# Side-chain replacements in a nanobody against a bacterial cyclase

The target, a bacterial cyclase: MDLMITAHIKSSYEEWKGLFDADAGPRGDLCDEARTMVGKVDERTAIIALFDVDMAALGQRLNDPEFQKMTEPYVDHHDVYTIEPMAPPG

The starting nanobody, numbered sequentially along its chain: DVQLVESGGGLVQAGGSLRVSCAASGRTSSINIMGWFRQAPGKEREFVAAISLLIGYMYYADSVKGRFTISRDSAKNTVYLQMNSLKPEDTAVYYCAAIAGLTVGRKDLRGLVDYWGQGTQVTVSS

Predicted starting complex, target first:
């Protein structure tokens, strides 16, 4: 499943981005990391595209207390959207 | 529209356990989060627990962590709240809630609720 995510950041963007980049290994177990995209909206907001996401594995990681403890200083919450390619005939 | 029907409330002794259920019907494909709030007499309705139906991400209020467990059935139309180690301060009307949006990590879901159930009474005697 492909996802678009808005990250609502409570650290600086740079601090959050450092954490995000450091998590690339474990994230690659959940999705096609080579296709991952990140955009900076402002100091408190990033947009993330994840592709080919294993939704069950994502849920398990998000529920992991160690992951929650690691991310808590950096992220307030995420809004998550499922996305699909536009259908022809476009 | 979505209809939410709670069941399983009742009277239980302190230290006991109780399980409440919420069944959703109607346009349930539009619902991404289901959960529970509670309201004691003279108090505001407060968040208890919720689960993302798609991702399985679970939310718990600090006051219930370790004692309450939220879960969903495989059909994703029913959520359950298993309440263990109950205390008199858990006495309240428990309301099922449903949210159309999908979010992760929020501490306050109250302003996001789109649909409410009618409530089920839980009473914990000392």

All structures and effects on binding here come from computation, not measurement.

## Trial 1: Ile55→Lys

With Ile55→Lys in CDR2, the binder is predicted to bind far less tightly. Ile55 rests against the target's helical Met55, whereas the lysine variant has no reliable pose. A charge probably suits this nonpolar contact poorly.

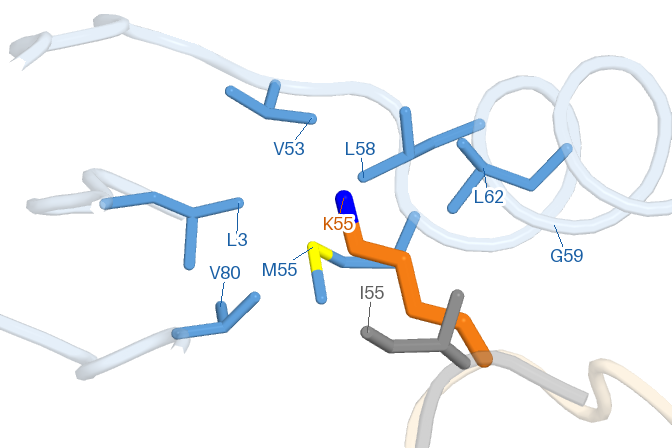
Ile55→Lys overlaid on the earlier pose, with the old side chain gray, the new one orange, and target residues, including Met55 and Leu58, blue. Only one of the repeated predictions is pictured each time, with dashes for its possible hydrogen bonds; the text follows the consensus of the predictions, so the two can differ.

## Trial 2: Thr103→Lys and Arg106→Asn

If Thr103→Lys and Arg106→Asn enter CDR3, predicted binding weakens sharply. On a target strand, Thr103 hydrogen-bonds to Asp79 and the His78 backbone, while Arg106 contacts His77 and forms a salt bridge with Asp79. The variant cannot be placed confidently, perhaps because this network needs particular side-chain lengths.

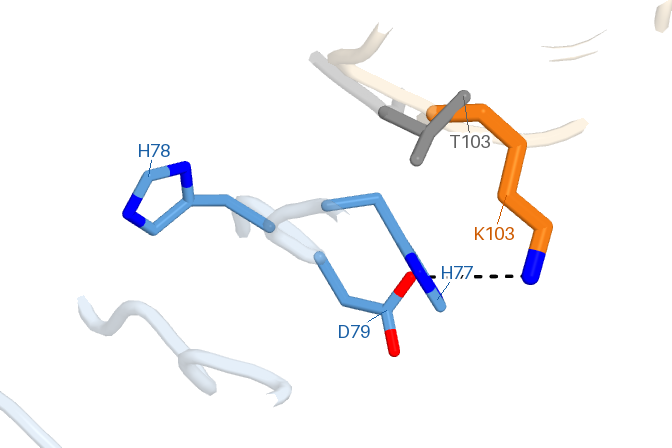
Thr103→Lys beside target His77, His78 and Asp79.

## Trial 3: Leu54→Arg and Val104→Asp

As for Leu54→Arg with Val104→Asp, the binder is expected to hold much more loosely. Leu54 leans on target Met55, and Val104 on target Leu62. Both nonpolar side chains become charged, and either change could explain why no dependable pose emerges.

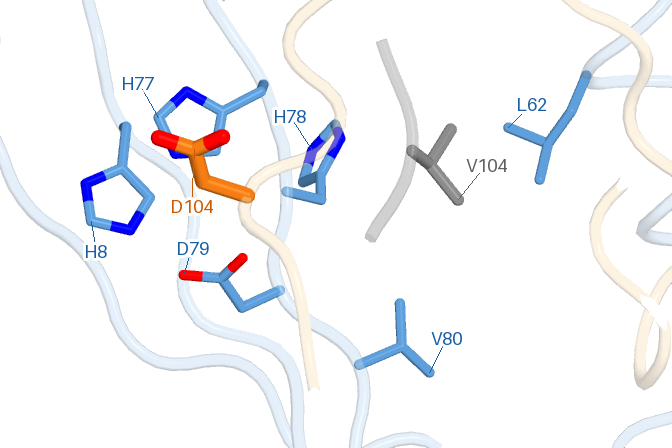
Val104→Asp overlaid on the earlier pose, near target Leu62 and His78.

## Trial 4: Tyr57→Gly and Arg106→Phe

With Tyr57→Gly and Arg106→Phe, computed binding is far weaker. Glycine removes the ring that covers target Leu62, and phenylalanine cannot reproduce arginine's polar bonds to target His77 and Asp79. The binder's placement becomes uncertain.

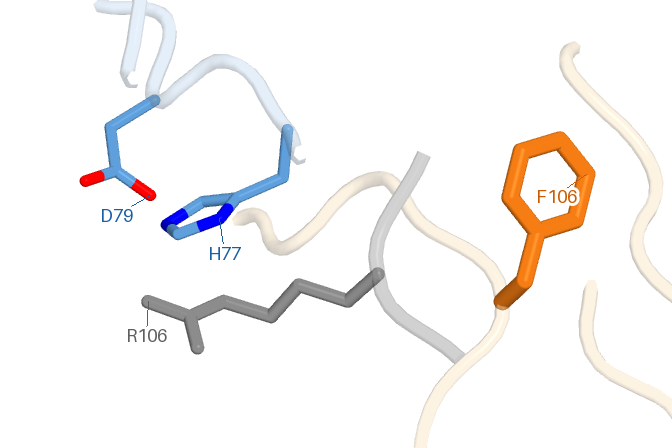
Arg106→Phe overlaid on the earlier pose, beside target His77 and Asp79.

## Trial 5: Gly105→Ala

If Gly105→Ala is introduced into CDR3, binding is predicted to weaken. Glycine only grazes target Asp76 and His77, and alanine makes no lasting contact. The binder shifts, gaining some packing elsewhere but losing Leu54's contact with target Met55 and the backbone hydrogen bonds from Gly56 and Met58 to target Asn63. The loop may need glycine's conformational freedom.

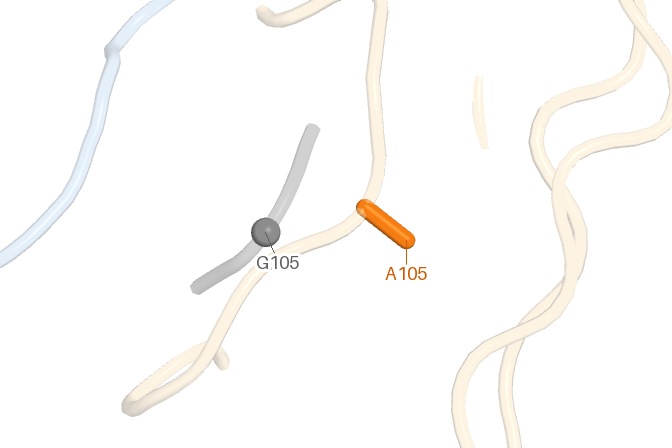
Gly105→Ala with the old binder overlaid on the new pose, and no target residue near enough to draw.

## Trial 6: Met58→Leu and Asp114→Asn

For Met58→Leu with Asp114→Asn, the prediction is tighter binding, and this becomes the best design so far. Like methionine, leucine lies against target Asn63 and hydrogen-bonds to it through the backbone. Position 114 in CDR3 has no persistent target contact either way. The contacts do not explain the gain, and neither replacement can be credited alone.

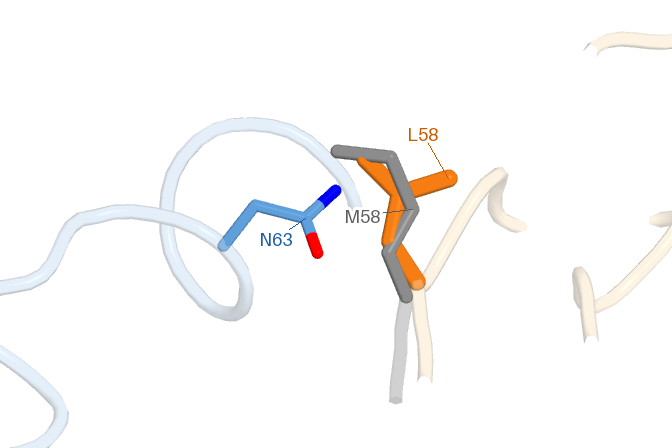
Met58→Leu beside target Asn63.

## Trial 7: Gly101→Lys

With Gly101→Lys in CDR3, the binder is predicted to bind much more tightly, so the replacement is carried forward. Glycine makes no stable target contact, but lysine lies along target Asp79 and forms a salt bridge with it. The gain likely comes from giving this acidic residue another positive partner alongside Arg106.

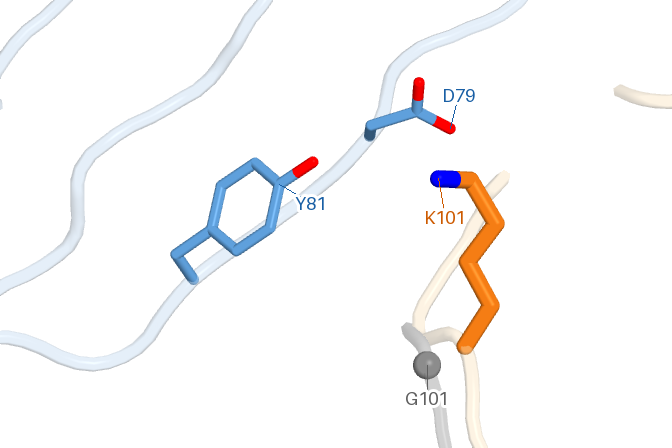
Gly101→Lys beside target Asp79 and Tyr81.

## Trial 8: Leu54→Val and Ile55→Thr

If Leu54→Val and Ile55→Thr are introduced, modelled binding drops steeply. In the best design so far, Leu54 touches target Met1 and Met55, and Ile55 touches target Val80. The variant has no trustworthy pose. Both side chains shrink and one turns polar, which may leave this hydrophobic surface poorly covered.

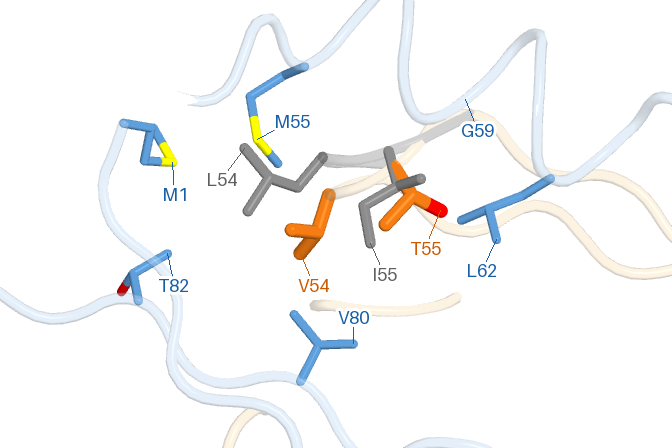
Leu54→Val and Ile55→Thr overlaid on the earlier pose, near target Met1, Met55 and Val80.

## Trial 9: Leu102→Tyr

As for Leu102→Tyr in CDR3, the expected result is a far looser hold. Both residues sit against target Val80 and share a backbone-to-backbone hydrogen bond with it. These contacts leave the loss unexplained, though the ring may be too bulky.

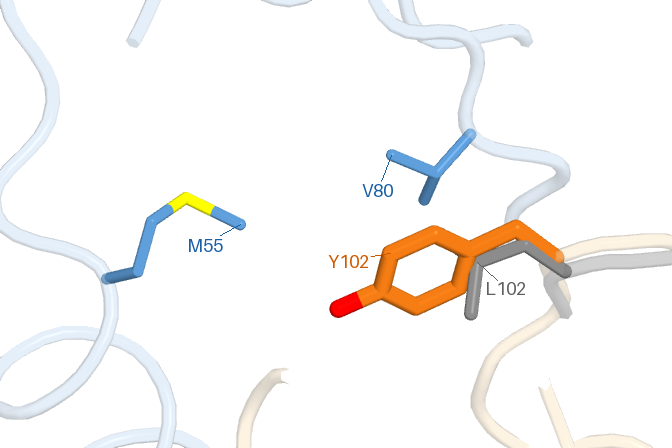
Leu102→Tyr near target Met55 and Val80.

## Trial 10: Tyr57→Pro and Leu102→Lys

With Tyr57→Pro and Leu102→Lys, predicted binding is much weaker. Proline removes the ring from target Leu62 and constrains the CDR2 backbone, while lysine brings a long, charged side chain to the position facing target Val80. Either might account for the lack of a credible pose.

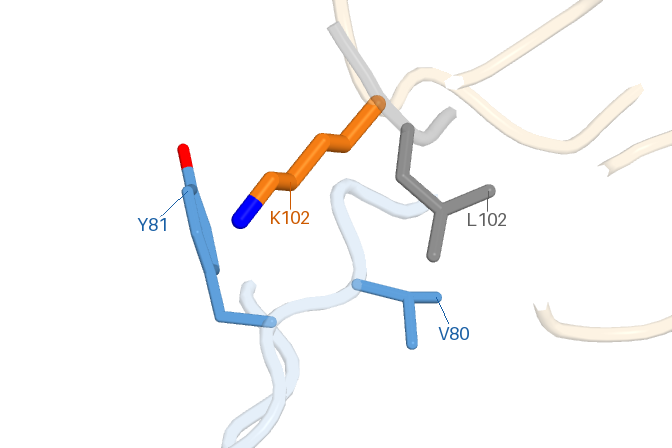
Leu102→Lys beside target Val80 and Tyr81.

## Trial 11: Leu54→Tyr and Thr103→Ile

If Leu54→Tyr and Thr103→Ile are introduced, binding is expected to weaken greatly. Tyrosine fails to keep leucine's contacts with target Met1 and Met55. Isoleucine touches target His77 but, lacking a hydroxyl, gives up threonine's hydrogen bonds to His78 and Asp79. The binder's Arg106 also loses its hydrogen bond and salt bridge, suggesting that the polar contacts support one another.

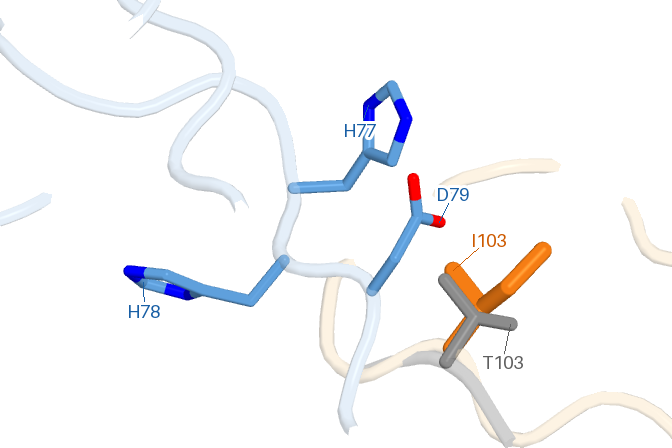
Thr103→Ile beside target His77, His78 and Asp79.

## Trial 12: Gly56→Ile and Lys107→Tyr

For Gly56→Ile with Lys107→Tyr, the prediction is far looser binding. Gly56 in CDR2 hydrogen-bonds through its backbone to target Asn63, while Lys107 in CDR3 has no regular partner. The variant's pose is unresolved; a branched side chain at 56 may crowd the target helix, although that replacement is not tried alone.

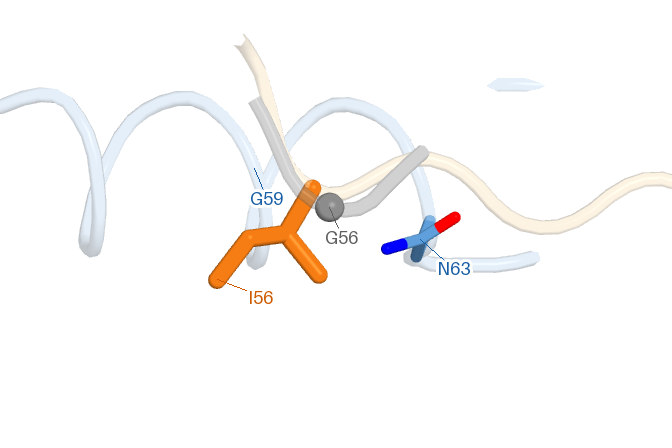
Gly56→Ile overlaid on the earlier pose, beside target Gly59 and Asn63.

## Trial 13: Ile55→Leu and Tyr57→Leu

With Ile55→Leu and Tyr57→Leu, the binder is predicted to bind less tightly. Position 55 trades target Val80 for target Met55, Leu58 and Gly59. Position 57 keeps target Leu62 and adds Asn63, but the binder's own Leu58 stops packing against Asn63. Shape seems to matter as well as hydrophobicity.

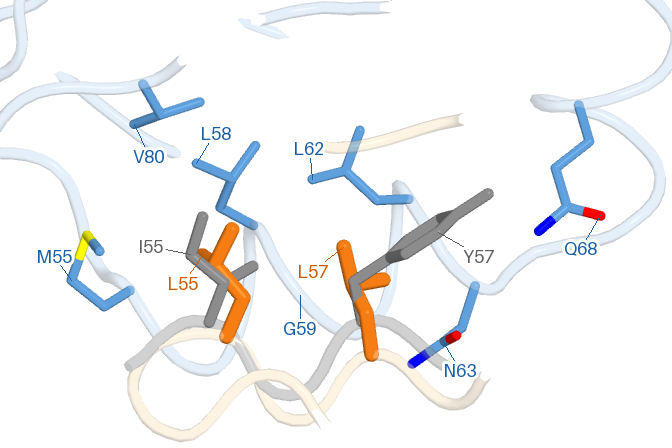
Ile55→Leu and Tyr57→Leu near target Met55, Leu58, Gly59, Leu62 and Asn63.

## Trial 14: Leu54→His and Tyr57→Ser

If Leu54→His and Tyr57→Ser are introduced, computed binding falls sharply. The side chains covering target Met1, Met55 and Leu62 give way to more polar ones, and serine is also much shorter. Lost hydrophobic packing plausibly explains why no convincing pose is found.

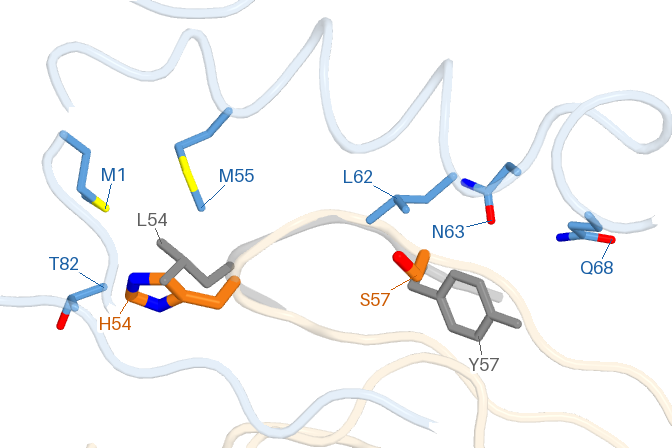
Leu54→His and Tyr57→Ser near target Met1, Met55 and Leu62.

## Trial 15: Ile55→Gln and Tyr57→Arg

As for Ile55→Gln with Tyr57→Arg, the binder is expected to hold far more loosely. An amide and a positive charge replace the groups resting on target Val80 and Leu62, and the pose is again uncertain. Those nonpolar side chains probably cannot compensate for the water that polar groups shed on burial.

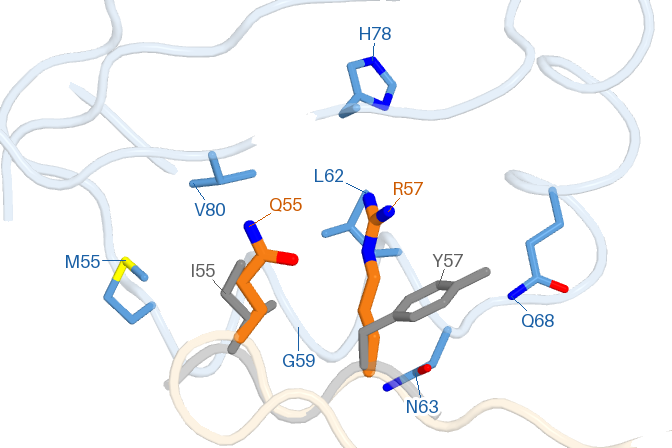
Ile55→Gln and Tyr57→Arg overlaid on the earlier pose, near target Leu62 and Val80.

## Trial 16: Leu102→Asn

With Leu102→Asn, predicted binding stays about the same, and the best design so far keeps leucine. Asparagine preserves both the packing and the backbone hydrogen bond with target Val80. It is close to leucine in size, unlike tyrosine or lysine, so compactness may matter more here than hydrophobicity.

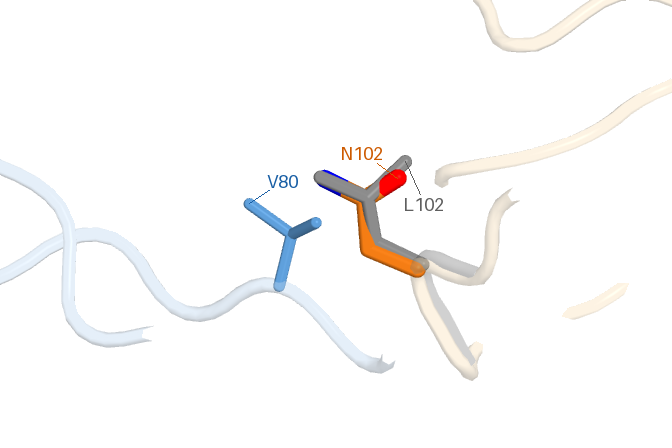
Leu102→Asn beside target Val80.

## Trial 17: Val104→Ile and Gly111→Pro

If Val104→Ile and Gly111→Pro enter CDR3, binding is predicted to improve, and both are carried forward. Isoleucine retains valine's contact with target Leu62 and its backbone pairing with His78, while the binder's Ile55 gains contact with target Leu58. Position 111 has no sustained target contact before or after. Fuller packing or a stiffer loop could each contribute.

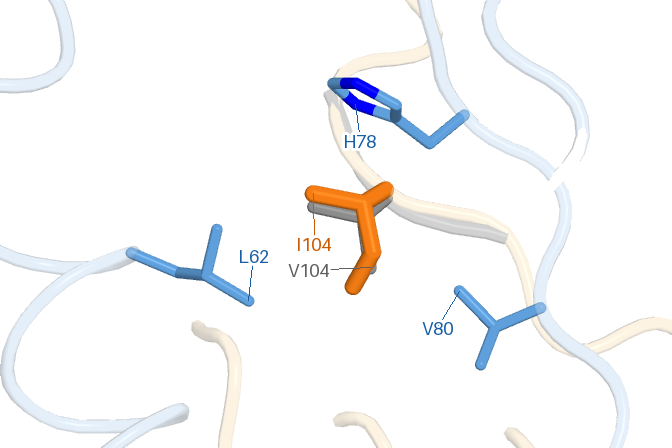
Val104→Ile near target Leu62, His78 and Val80.

## Trial 18: Ile55→Val and Lys107→Ile

For Ile55→Val with Lys107→Ile, the prediction is a much looser hold. Ile55 now nestles against target Met55 and Leu58, but the shorter valine only brushes that helix. Replacing Lys107 removes a like charge near target Lys10, yet the binder's Arg106 loses its salt bridge to Asp79. The lost contacts seem to outweigh any relief from repulsion.

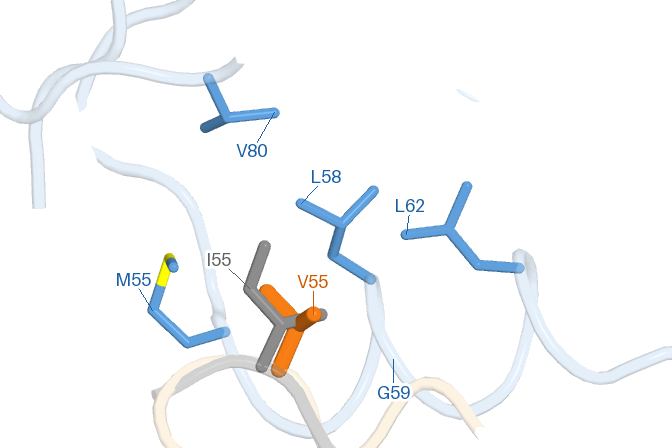
Ile55→Val near target Met55, Leu58, Gly59 and Leu62.

## Trial 19: Ile104→Pro

With Ile104→Pro, modelled binding is far weaker. Isoleucine rests on target Leu62 and pairs with the His78 backbone, whereas the proline variant cannot be positioned reliably. Proline lacks an amide hydrogen and restricts the backbone, which likely disrupts pairing with the strand.

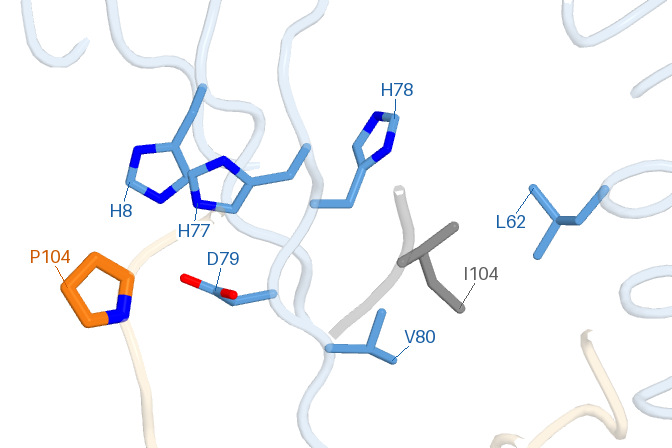
Ile104→Pro overlaid on the earlier pose, near target Leu62 and His78.

## What this target wants from a binder

The best design overall comes from trial 17 and carries Met58→Leu, Gly101→Lys, Val104→Ile, Gly111→Pro and Asp114→Asn. Its interface is modelled with confidence, and it is predicted to bind far more tightly than the start.

Its sequence: DVQLVESGGGLVQAGGSLRVSCAASGRTSSINIMGWFRQAPGKEREFVAAISLLIGYLYYADSVKGRFTISRDSAKNTVYLQMNSLKPEDTAVYYCAAIAKLTIGRKDLRPLVNYWGQGTQVTVSS

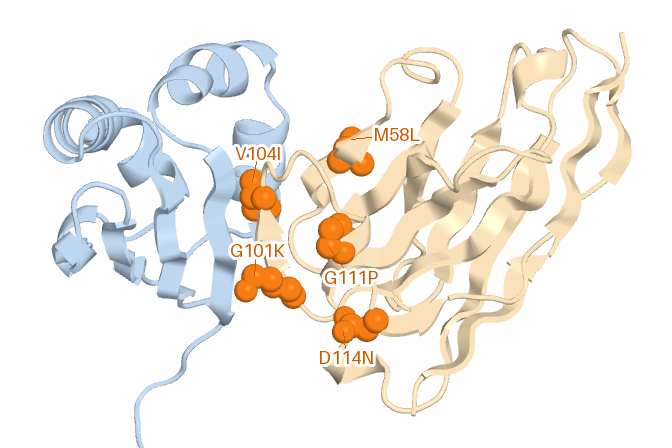
The final complex, with the target pale blue, the binder pale orange and side chains that differ from the start as orange spheres.

In CDR2, the predictions favor well-fitted hydrophobic side chains: Leu54 on target Met1 and Met55, Ile55 on target Met55 and Leu58, and Tyr57 on target Leu62. The backbones of the binder's Gly56 and Leu58 hydrogen-bond to target Asn63.

In CDR3, they favor backbone pairing with the target strand, through a compact leucine or asparagine at 102 and an aliphatic residue at 104. Target Asp79 is best met by positive charges at 101 and 106 and a hydroxyl at 103. Adding Lys101, which in the final design also hydrogen-bonds to target Tyr81, is the one gain traceable to a single replacement.

The predictions argue against lysine at 55, tyrosine at 102, proline at 104 and even alanine at 105. Less certainly, because the replacements come in pairs, they also discourage smaller or more polar side chains at 54, 55 and 57, bulk at 56, charge at 104, and giving up Thr103 or Arg106.